Reading a nanobody interface on nuclear transport factor 2

An arginine projects from a helix of nuclear transport factor 2, our target from jawed vertebrates, and meets acidic side chains on a designed nanobody. Every structure and binding verdict here comes from prediction, and none has been measured.

The target sequence is: MAESPMWEQVGASFVHLYYRHFDADRVQLSALYTEASCLSWEGEQFQGKSAIMEKMLNLPFQKIQHSITSQDHQPAPDNCILSMVVGQLKVDEEPVMGFHQLFILKNMNDKWICTNDIFRLALYNFA

The starting binder is: EVQLVESGGGLVQAGGSLRLSCAASGFTYGIKITDWYRQAPGKQRVVVASIASYGATSYSNSVKGRFTISRDNAKNTVYLQMNSLKPEDTAVYYCAATEIPSPDDVREYWGQGTQVTVSS

A model of the two together, with the target as the first chain:
């Protein structure tokens, strides 16, 4: 069996660890961001690890479970990786909802960190 | 054959230290994530520390500042240095390793566990 390209291996490993931590112990997400990181959460902007972690730790639920439906990873300029996730999540006892999330990963000092994070629930709108 | 073997557990007095080891063998695609979990009597197994092949480490709030996870790639071994141990740290500690040959192929492996008992 042939190994996946580097950007796919790194991206998949990051995404797997991200949702594992998100679902089990969100405090651990802090290791994935720096003060240069940016999060967009349903259109609201958070700049820097401190603001991102404040948002993550104040999310109004007790239990969450993410399930990845598909993921795509691409090499990007300046030794970055673009990772896109489509999936479903369940919060507490609420119905399952779809979501999309996009990450930019950058290698800094032999570590891959998340510099950009965009999260959206997959909602339909009728006119 | 894939194996994870934990060692280094034992009985220690509160305030003491232990170093757990998780020696890995037989992995084909390389380990992407190694975790230490613990399970106290009557409780659910919970993650306490994680290390990714790309360098990131993370810790639960209950152990942050006291435990350090590290990796020796030459020995295929991941360590958990546990300092300032408390009776609340008493548990069976499990090593778990994740291979990800492709995004749709996630393989998780577990060791048998090592007992850590912290006496007051």
């Amino acid at each position: 069996m042939a190994e996946s390209p580097m950007w796919e291996q790194v991206g998949a490993s990051f995404v797997h660890l991200y949702y594992r931590h998100f679902d089990a112990d969100r405090v651990q997400l802090s290791a994935l961001y720096t003060e240069a990181s940016c999060l967009s959460w349903e259109g609201e902007q958070f700049q820097g690890k401190s603001a991102i972690m404040e948002k993550m730790l104040n999310l109004p639920f007790q239990k969450i479970q993410h399930s990845i439906t598909s993921q795509d990873h691409q090499p990007a300029p300046d030794n970055c990786i673009l990772s896109m996730v489509v999936g479903q999540l369940k919060v507490d006892e609420e119905p399952v909802m779809g979501f999309h999330q996009l990450f930019i990963l950058k290698n800094m000092n032999d570590k891959w960190i998340c510099t950009n994070d965009i999260f959206r629930l997959a909602l339909y709108n009728f006119a | 054959e894939v194996q994870l073997v934990e060692s280094g557990g034992g009985l220690v007095q509160a305030g003491g230290s232990l170093r757990l080891s998780c020696a890995a063998s037989g992995f084909t695609y390389g380990i992407k994530i190694t975790d230490w979990y613990r399970q106290a009597p009557g409780k659910q197994r919970v993650v306490v520390a994680s290390i990714a092949s790309y360098g990131a480490t993370s810790y639960s709030n209950s152990v942050k500042g006291r435990f350090t996870i590290s990796r020796d790639n030459a020995k295929n071994t991941v360590y958990l240095q546990m300092n300032s141990l408390k009776p609340e740290d008493t548990a069976v500690y499990y090593c778990a390793a994740t291979e990800i040959p492709s995004p749709d192929d996630v393989r998780e492996y577990w060791g048998q566990g090592t007992q850590v008992t912290v006496s007051s």

Numbering runs sequentially along each chain, with no antibody scheme. The arginine is target R20, which forms salt bridges with binder D35 and E108. Nearby, binder I33, Y54 and I100, from the recognition loops CDR1, CDR2 and CDR3 respectively, lie along the same helix. Each variant makes one swap in the parent, meaning the best binder so far.

Q: Give me a call on P103S in CDR3: keep, cut, or indifferent?

A: Cut; predicted binding worsens. The proline rests against target E8, A12 and Q71, and its backbone hydrogen-bonds to Q71. With serine, the binder cannot be placed reliably. A small polar side chain may offer too little to replace that packing.

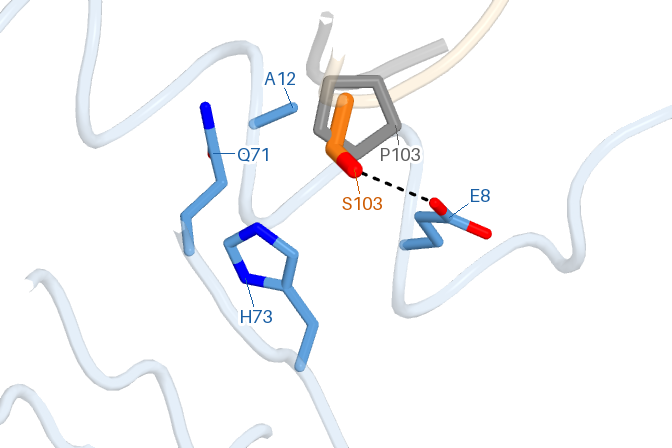
P103S is shown with the old side chain gray, the new one orange, and target E8, A12, Q71 and H73 blue. Throughout, dashed lines are the polar contacts of just the one model drawn; the text follows the consensus of the predictions, so the two can differ.

Q: Would the Y59T variant, changed in CDR2, outcompete the parent for the target?

A: Yes, it is predicted to, and it becomes the parent. Tyrosine only grazes target Q28, whereas threonine's backbone hydrogen-bonds to it. The smaller residue may let the main chain settle closer, although binder Y29 loses target M1 and binder T98 loses its bond to target R20.

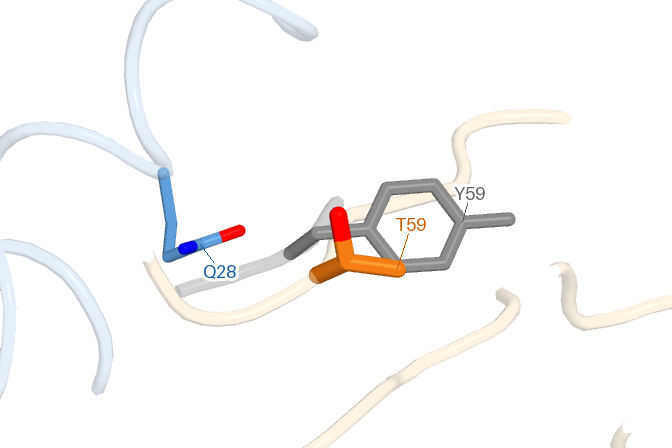
Y59T is shown beside target Q28.

Q: Is Y29F in CDR1 affinity-enhancing, affinity-reducing, or affinity-neutral?

A: Affinity-neutral, as modelled, so the parent stays. Phenylalanine retains tyrosine's contact with target E3 and adds M1, while binder T59 loses its bond to target Q28. The tyrosine hydroxyl seems dispensable.

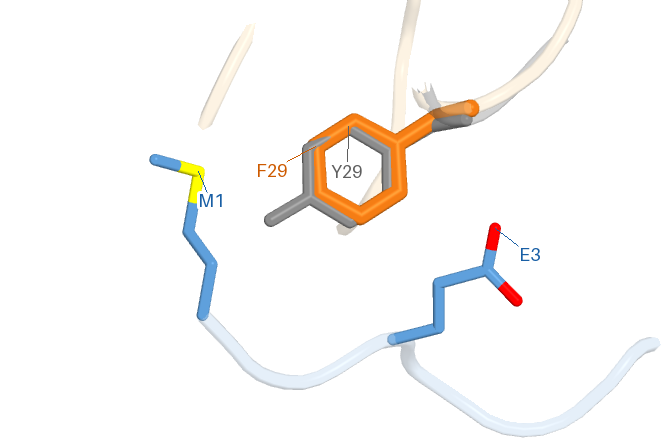
Y29F is shown with target M1 and E3.

Q: Does D35N in CDR1 favour binding or disfavour it?

A: It strongly disfavours predicted binding and is dropped. Aspartate forms a salt bridge with target R20, while the asparagine variant yields no trustworthy arrangement of the complex. The side chains are similar in size, which points to the lost negative charge.

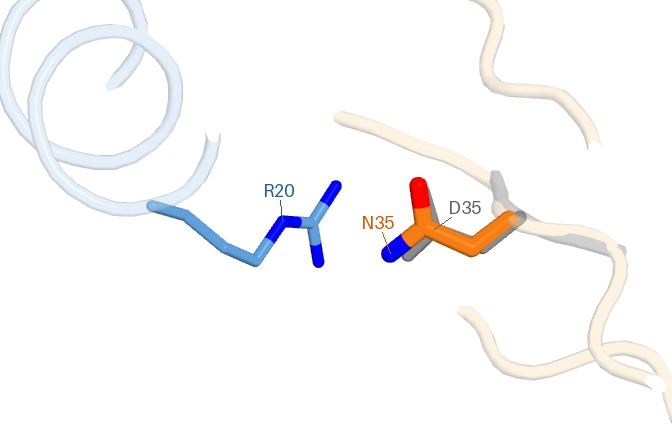
D35N is laid onto the parent's pose beside target R20.

Q: What is the call on S58L in CDR2: keep, cut, or indifferent?

A: Keep; predicted binding improves greatly, making this the new parent. Serine hydrogen-bonds to target H21 and touches Q28. Leucine gives up that bond but nestles among target L17, H21, Q28 and L32, probably burying a greasy patch that serine leaves uncovered. Other contacts shift too: binder K32 gains a salt bridge with target E3, and binder I33 and I100 leave target H16.

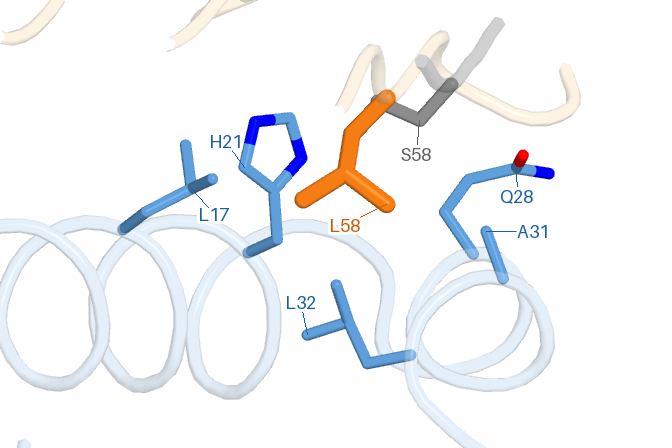
S58L is shown among target L17, H21, Q28, A31 and L32.

Q: Would L58D, at the same position, outcompete the parent?

A: No, it is expected to lose badly, so leucine stays. In place of leucine's fit against target L17 and L32, there is no dependable docking at all. Burying a charge beside those nonpolar side chains is probably costly.

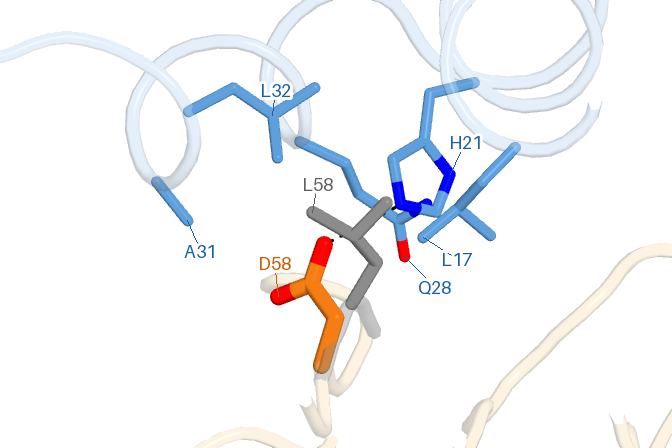
L58D is shown among target L17, H21, Q28, A31 and L32.

Q: How would you categorise the effect of P103Q in CDR3 on affinity?

A: Neutral in the prediction, and the parent stands. Glutamine preserves proline's packing against target E8, Q71 and H73 and adds hydrogen bonds, including to D72, while binder P101 loses a backbone bond to target S4. Proline is thus replaceable, perhaps because glutamine can cover a surface that serine cannot.

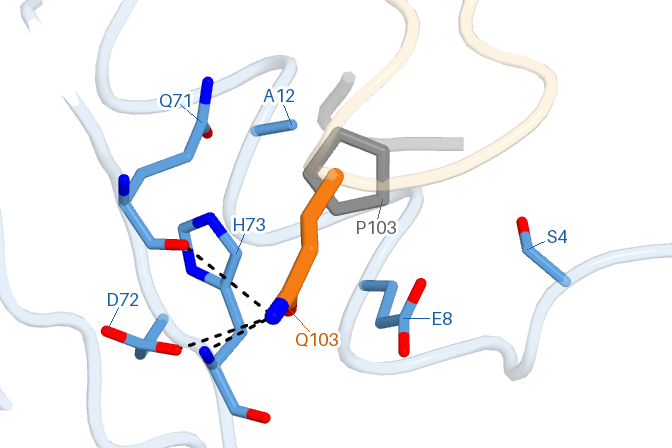
P103Q is shown with target S4, E8, A12, Q71, D72 and H73.

Q: Does P101M in CDR3 favour binding or disfavour it?

A: Neither, the prediction suggests, so proline remains. Its backbone hydrogen bonds to target S4 give way to methionine's contact with target M1. Binder I33 regains target H16 and binder T98 regains target R20, so gains may offset losses.

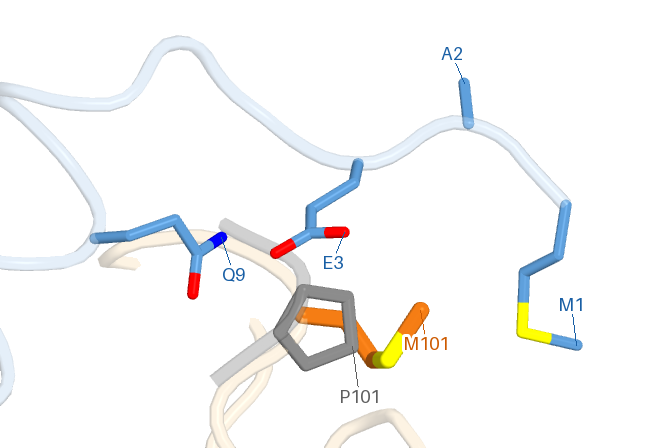
P101M is shown with target M1, A2, E3 and Q9.

Q: Give me a call on K32S in CDR1: keep, cut, or indifferent?

A: Indifferent; computed binding is flat and the parent is unchanged. Lysine forms a salt bridge with target E3 and a hydrogen bond to Q9, whereas serine merely brushes target S13. Those polar links may be worth little because water competes for them, or contacts regained at target H16 and R20 may compensate.

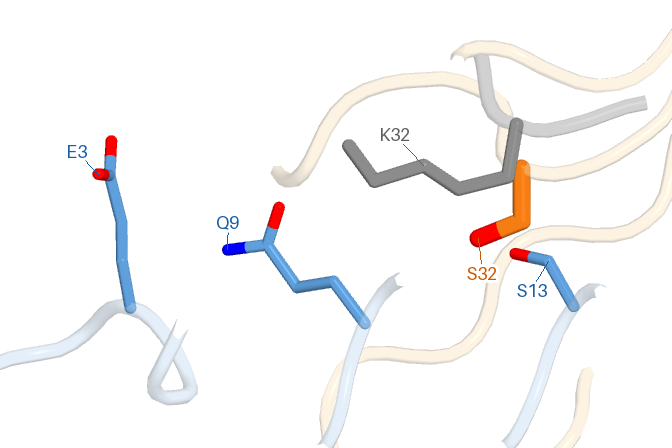
K32S is shown with target E3, Q9 and S13.

Q: Would the D35Q variant, changed in CDR1, outcompete the parent?

A: No, it is predicted to lose by a wide margin and is discarded. Glutamine still hydrogen-bonds to target R20, and binder Y37 joins in, but the salt bridge is gone and binder L58 slips off target L32. Taken with D35N, this suggests that neutral hydrogen bonding cannot replace the charge.

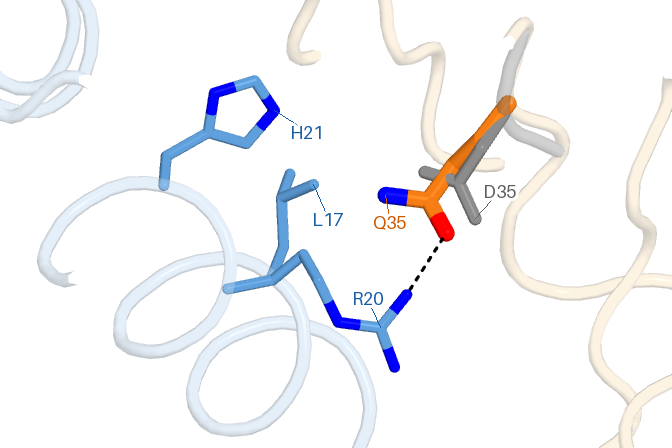
D35Q is shown with target L17, R20 and H21.

Q: Is L58F in CDR2 affinity-enhancing, affinity-reducing, or affinity-neutral?

A: Affinity-reducing, as computed, so leucine is retained. Phenylalanine still reaches target L17, H21 and L32 but loses Q28. Being hydrophobic is apparently not enough, and a flat ring may fit here less well than a branched chain.

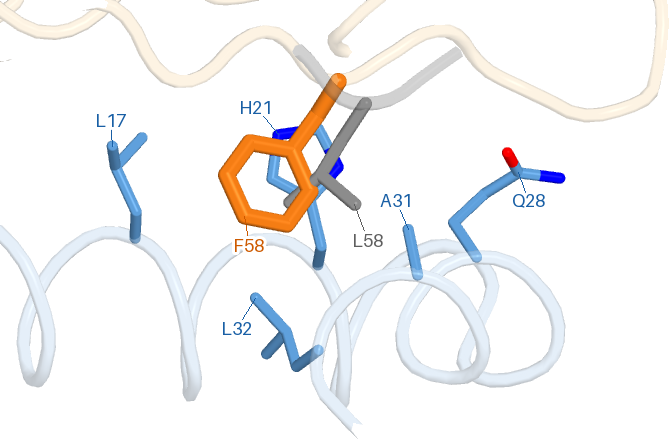
L58F is shown among target L17, H21, Q28, A31 and L32.

Q: Does S50F in CDR2 favour binding or disfavour it?

A: It heavily disfavours modelled binding and is rejected. Serine sits against target H21 and hydrogen-bonds to it, while the variant finds no convincing placement. The ring cannot make serine's bond and is probably too bulky for the space.

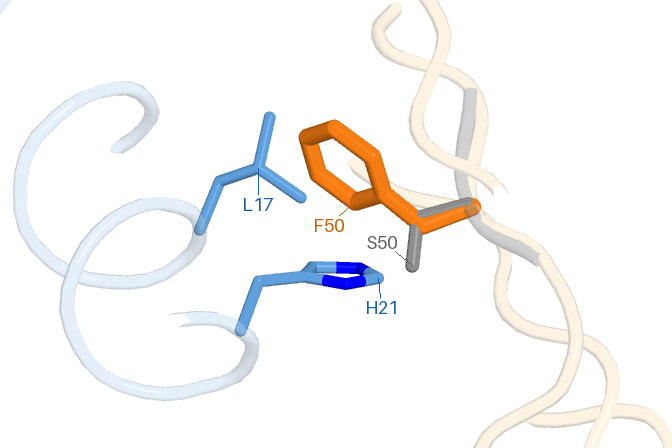
S50F is laid onto the parent's pose near target L17 and H21.

Q: And the call on S50T: keep, cut, or indifferent?

A: Cut; predicted binding worsens sharply. Threonine keeps the hydrogen bond to target H21 and adds contact with L17, which binder I33 loses. The extra methyl may crowd its neighbours, but the contacts do not explain so large a drop.

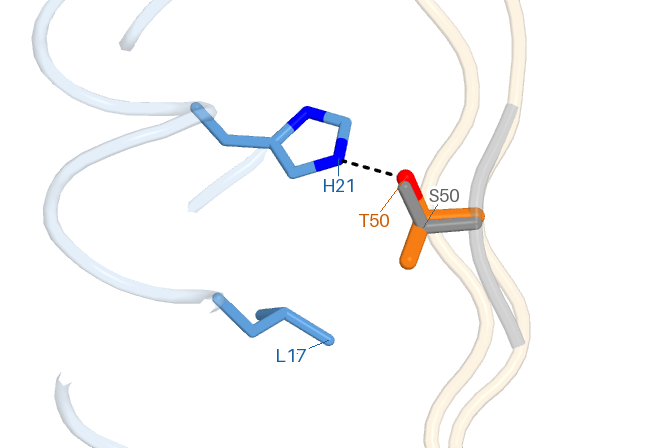
S50T is shown with target L17 and H21.

Q: Would P101L in CDR3 outcompete the parent?

A: Probably not; they are evenly matched in the prediction, and the parent stays. Leucine loses proline's backbone-to-backbone link with target S4, yet its main chain still hydrogen-bonds to target S4 and now to Q9. The larger side chain seems to add little.

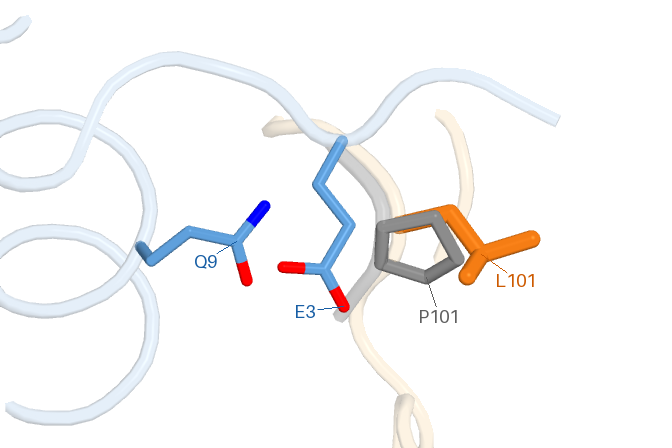
P101L is shown with target E3 and Q9.

Q: How would you categorise the effect of G30R in CDR1 on affinity?

A: It reduces predicted affinity, so glycine remains. Glycine scarcely meets target E3, and arginine only skims target M6. Nearby, binder K32 loses its hold on target E3 and Q9, but K32S tolerates that loss, so the contacts give no full explanation. The loop may need glycine's flexibility.

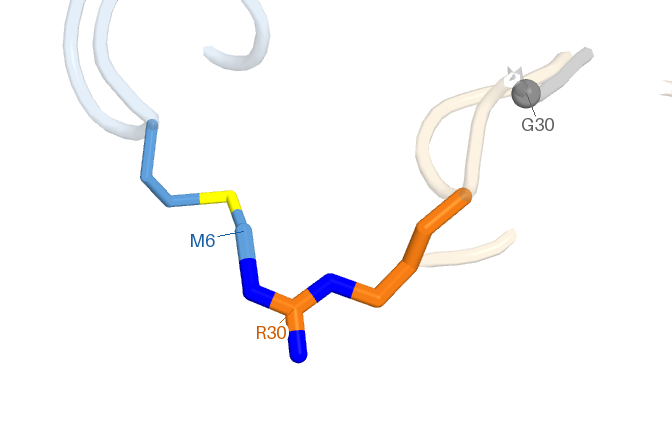
G30R is shown beside target M6.

Q: Does P101S in CDR3 favour binding or disfavour it?

A: Neither, as modelled, and the swap is not carried forward. Serine makes the same backbone hydrogen bonds to target S4 as proline. With methionine and leucine also tolerated, side-chain identity appears to matter little here.

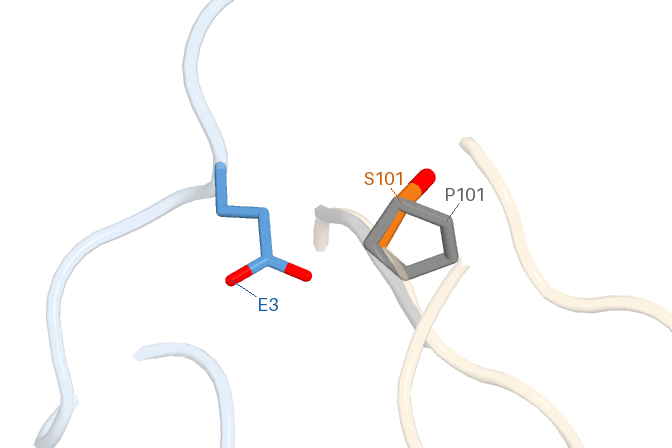
P101S is shown beside target E3.

Q: Give me a call on K32A in CDR1: keep, cut, or indifferent?

A: Indifferent; expected binding is level, so the parent holds. Alanine gives up lysine's links to target E3 and Q9 and hardly reaches S13, while contacts to target H16 and R20 return elsewhere. As with serine, the salt bridge looks expendable.

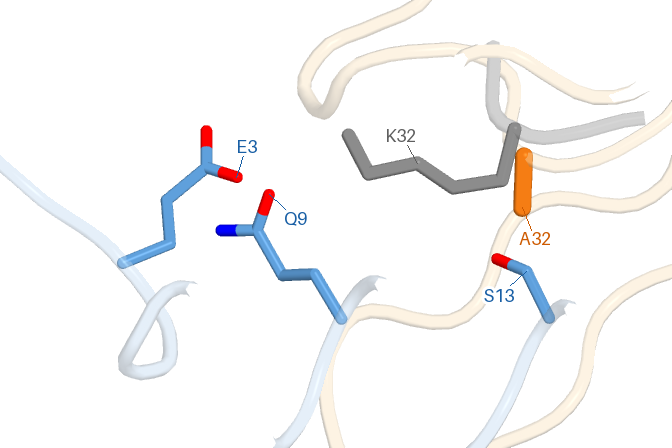
K32A is shown with target E3, Q9 and S13.

Q: Would the G55F variant, changed in CDR2, outcompete the parent?

A: Yes, it is predicted to, and the swap is kept. Glycine makes only glancing contact with target D110 and K111, whereas phenylalanine lies against target V10, S13, F14, L17 and W112. The ring plausibly fills a vacant, largely hydrophobic hollow, outweighing losses such as binder L58's contact with target Q28.

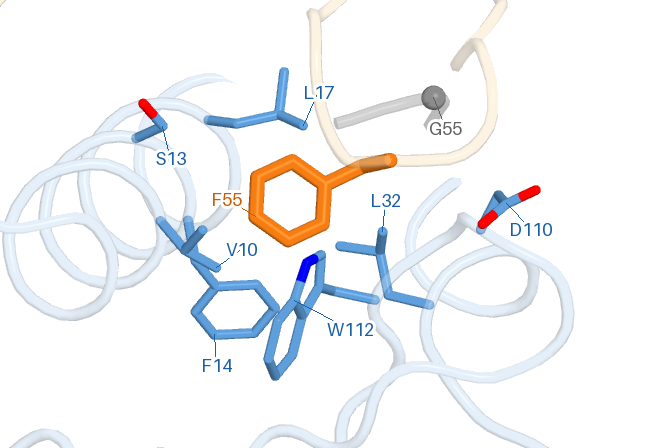
G55F is shown with target V10, S13, F14, L17, L32, D110 and W112.

The best design overall carries Y59T, S58L and G55F. Its interface is modelled with confidence, and it is predicted to bind far better than the starting binder.

Its sequence is: EVQLVESGGGLVQAGGSLRLSCAASGFTYGIKITDWYRQAPGKQRVVVASIASYFATLTSNSVKGRFTISRDNAKNTVYLQMNSLKPEDTAVYYCAATEIPSPDDVREYWGQGTQVTVSS

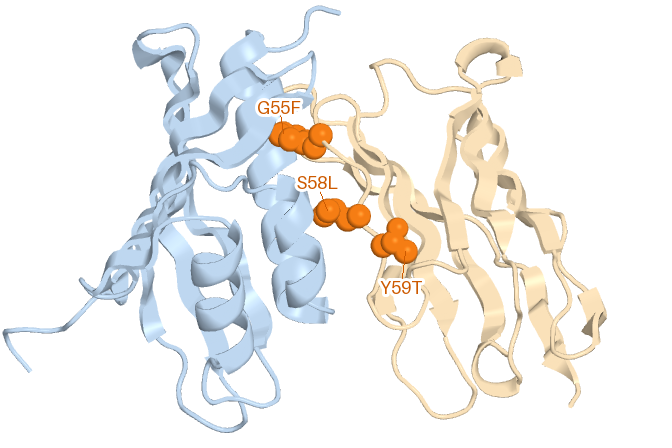
The whole final complex shows the target in pale blue, the binder in pale orange, and side chains that differ from the start as orange spheres.

What does this target want? The predictions favour hydrophobic CDR2 side chains around target L17: an aromatic ring at binder 55, towards target F14 and W112, and leucine at binder 58, towards target H21 and L32. They also favour aspartate at binder 35 to pair with target R20, a small serine at binder 50 beside target H21, and threonine over tyrosine at binder 59. Binder 103 accepts proline or glutamine, while binder 29, 32 and 101 tolerate the swaps tried without benefit. Binder Y54, I100 and E108 also contact the target, but their importance is untested.

In the binder, the predictions argue against neutralising 35, enlarging 50 even by a methyl, placing aspartate or phenylalanine at 58, and putting serine at 103 or arginine at 30. They reward covering the target's nonpolar surface with side chains that fit, while preserving the charge pair at target R20.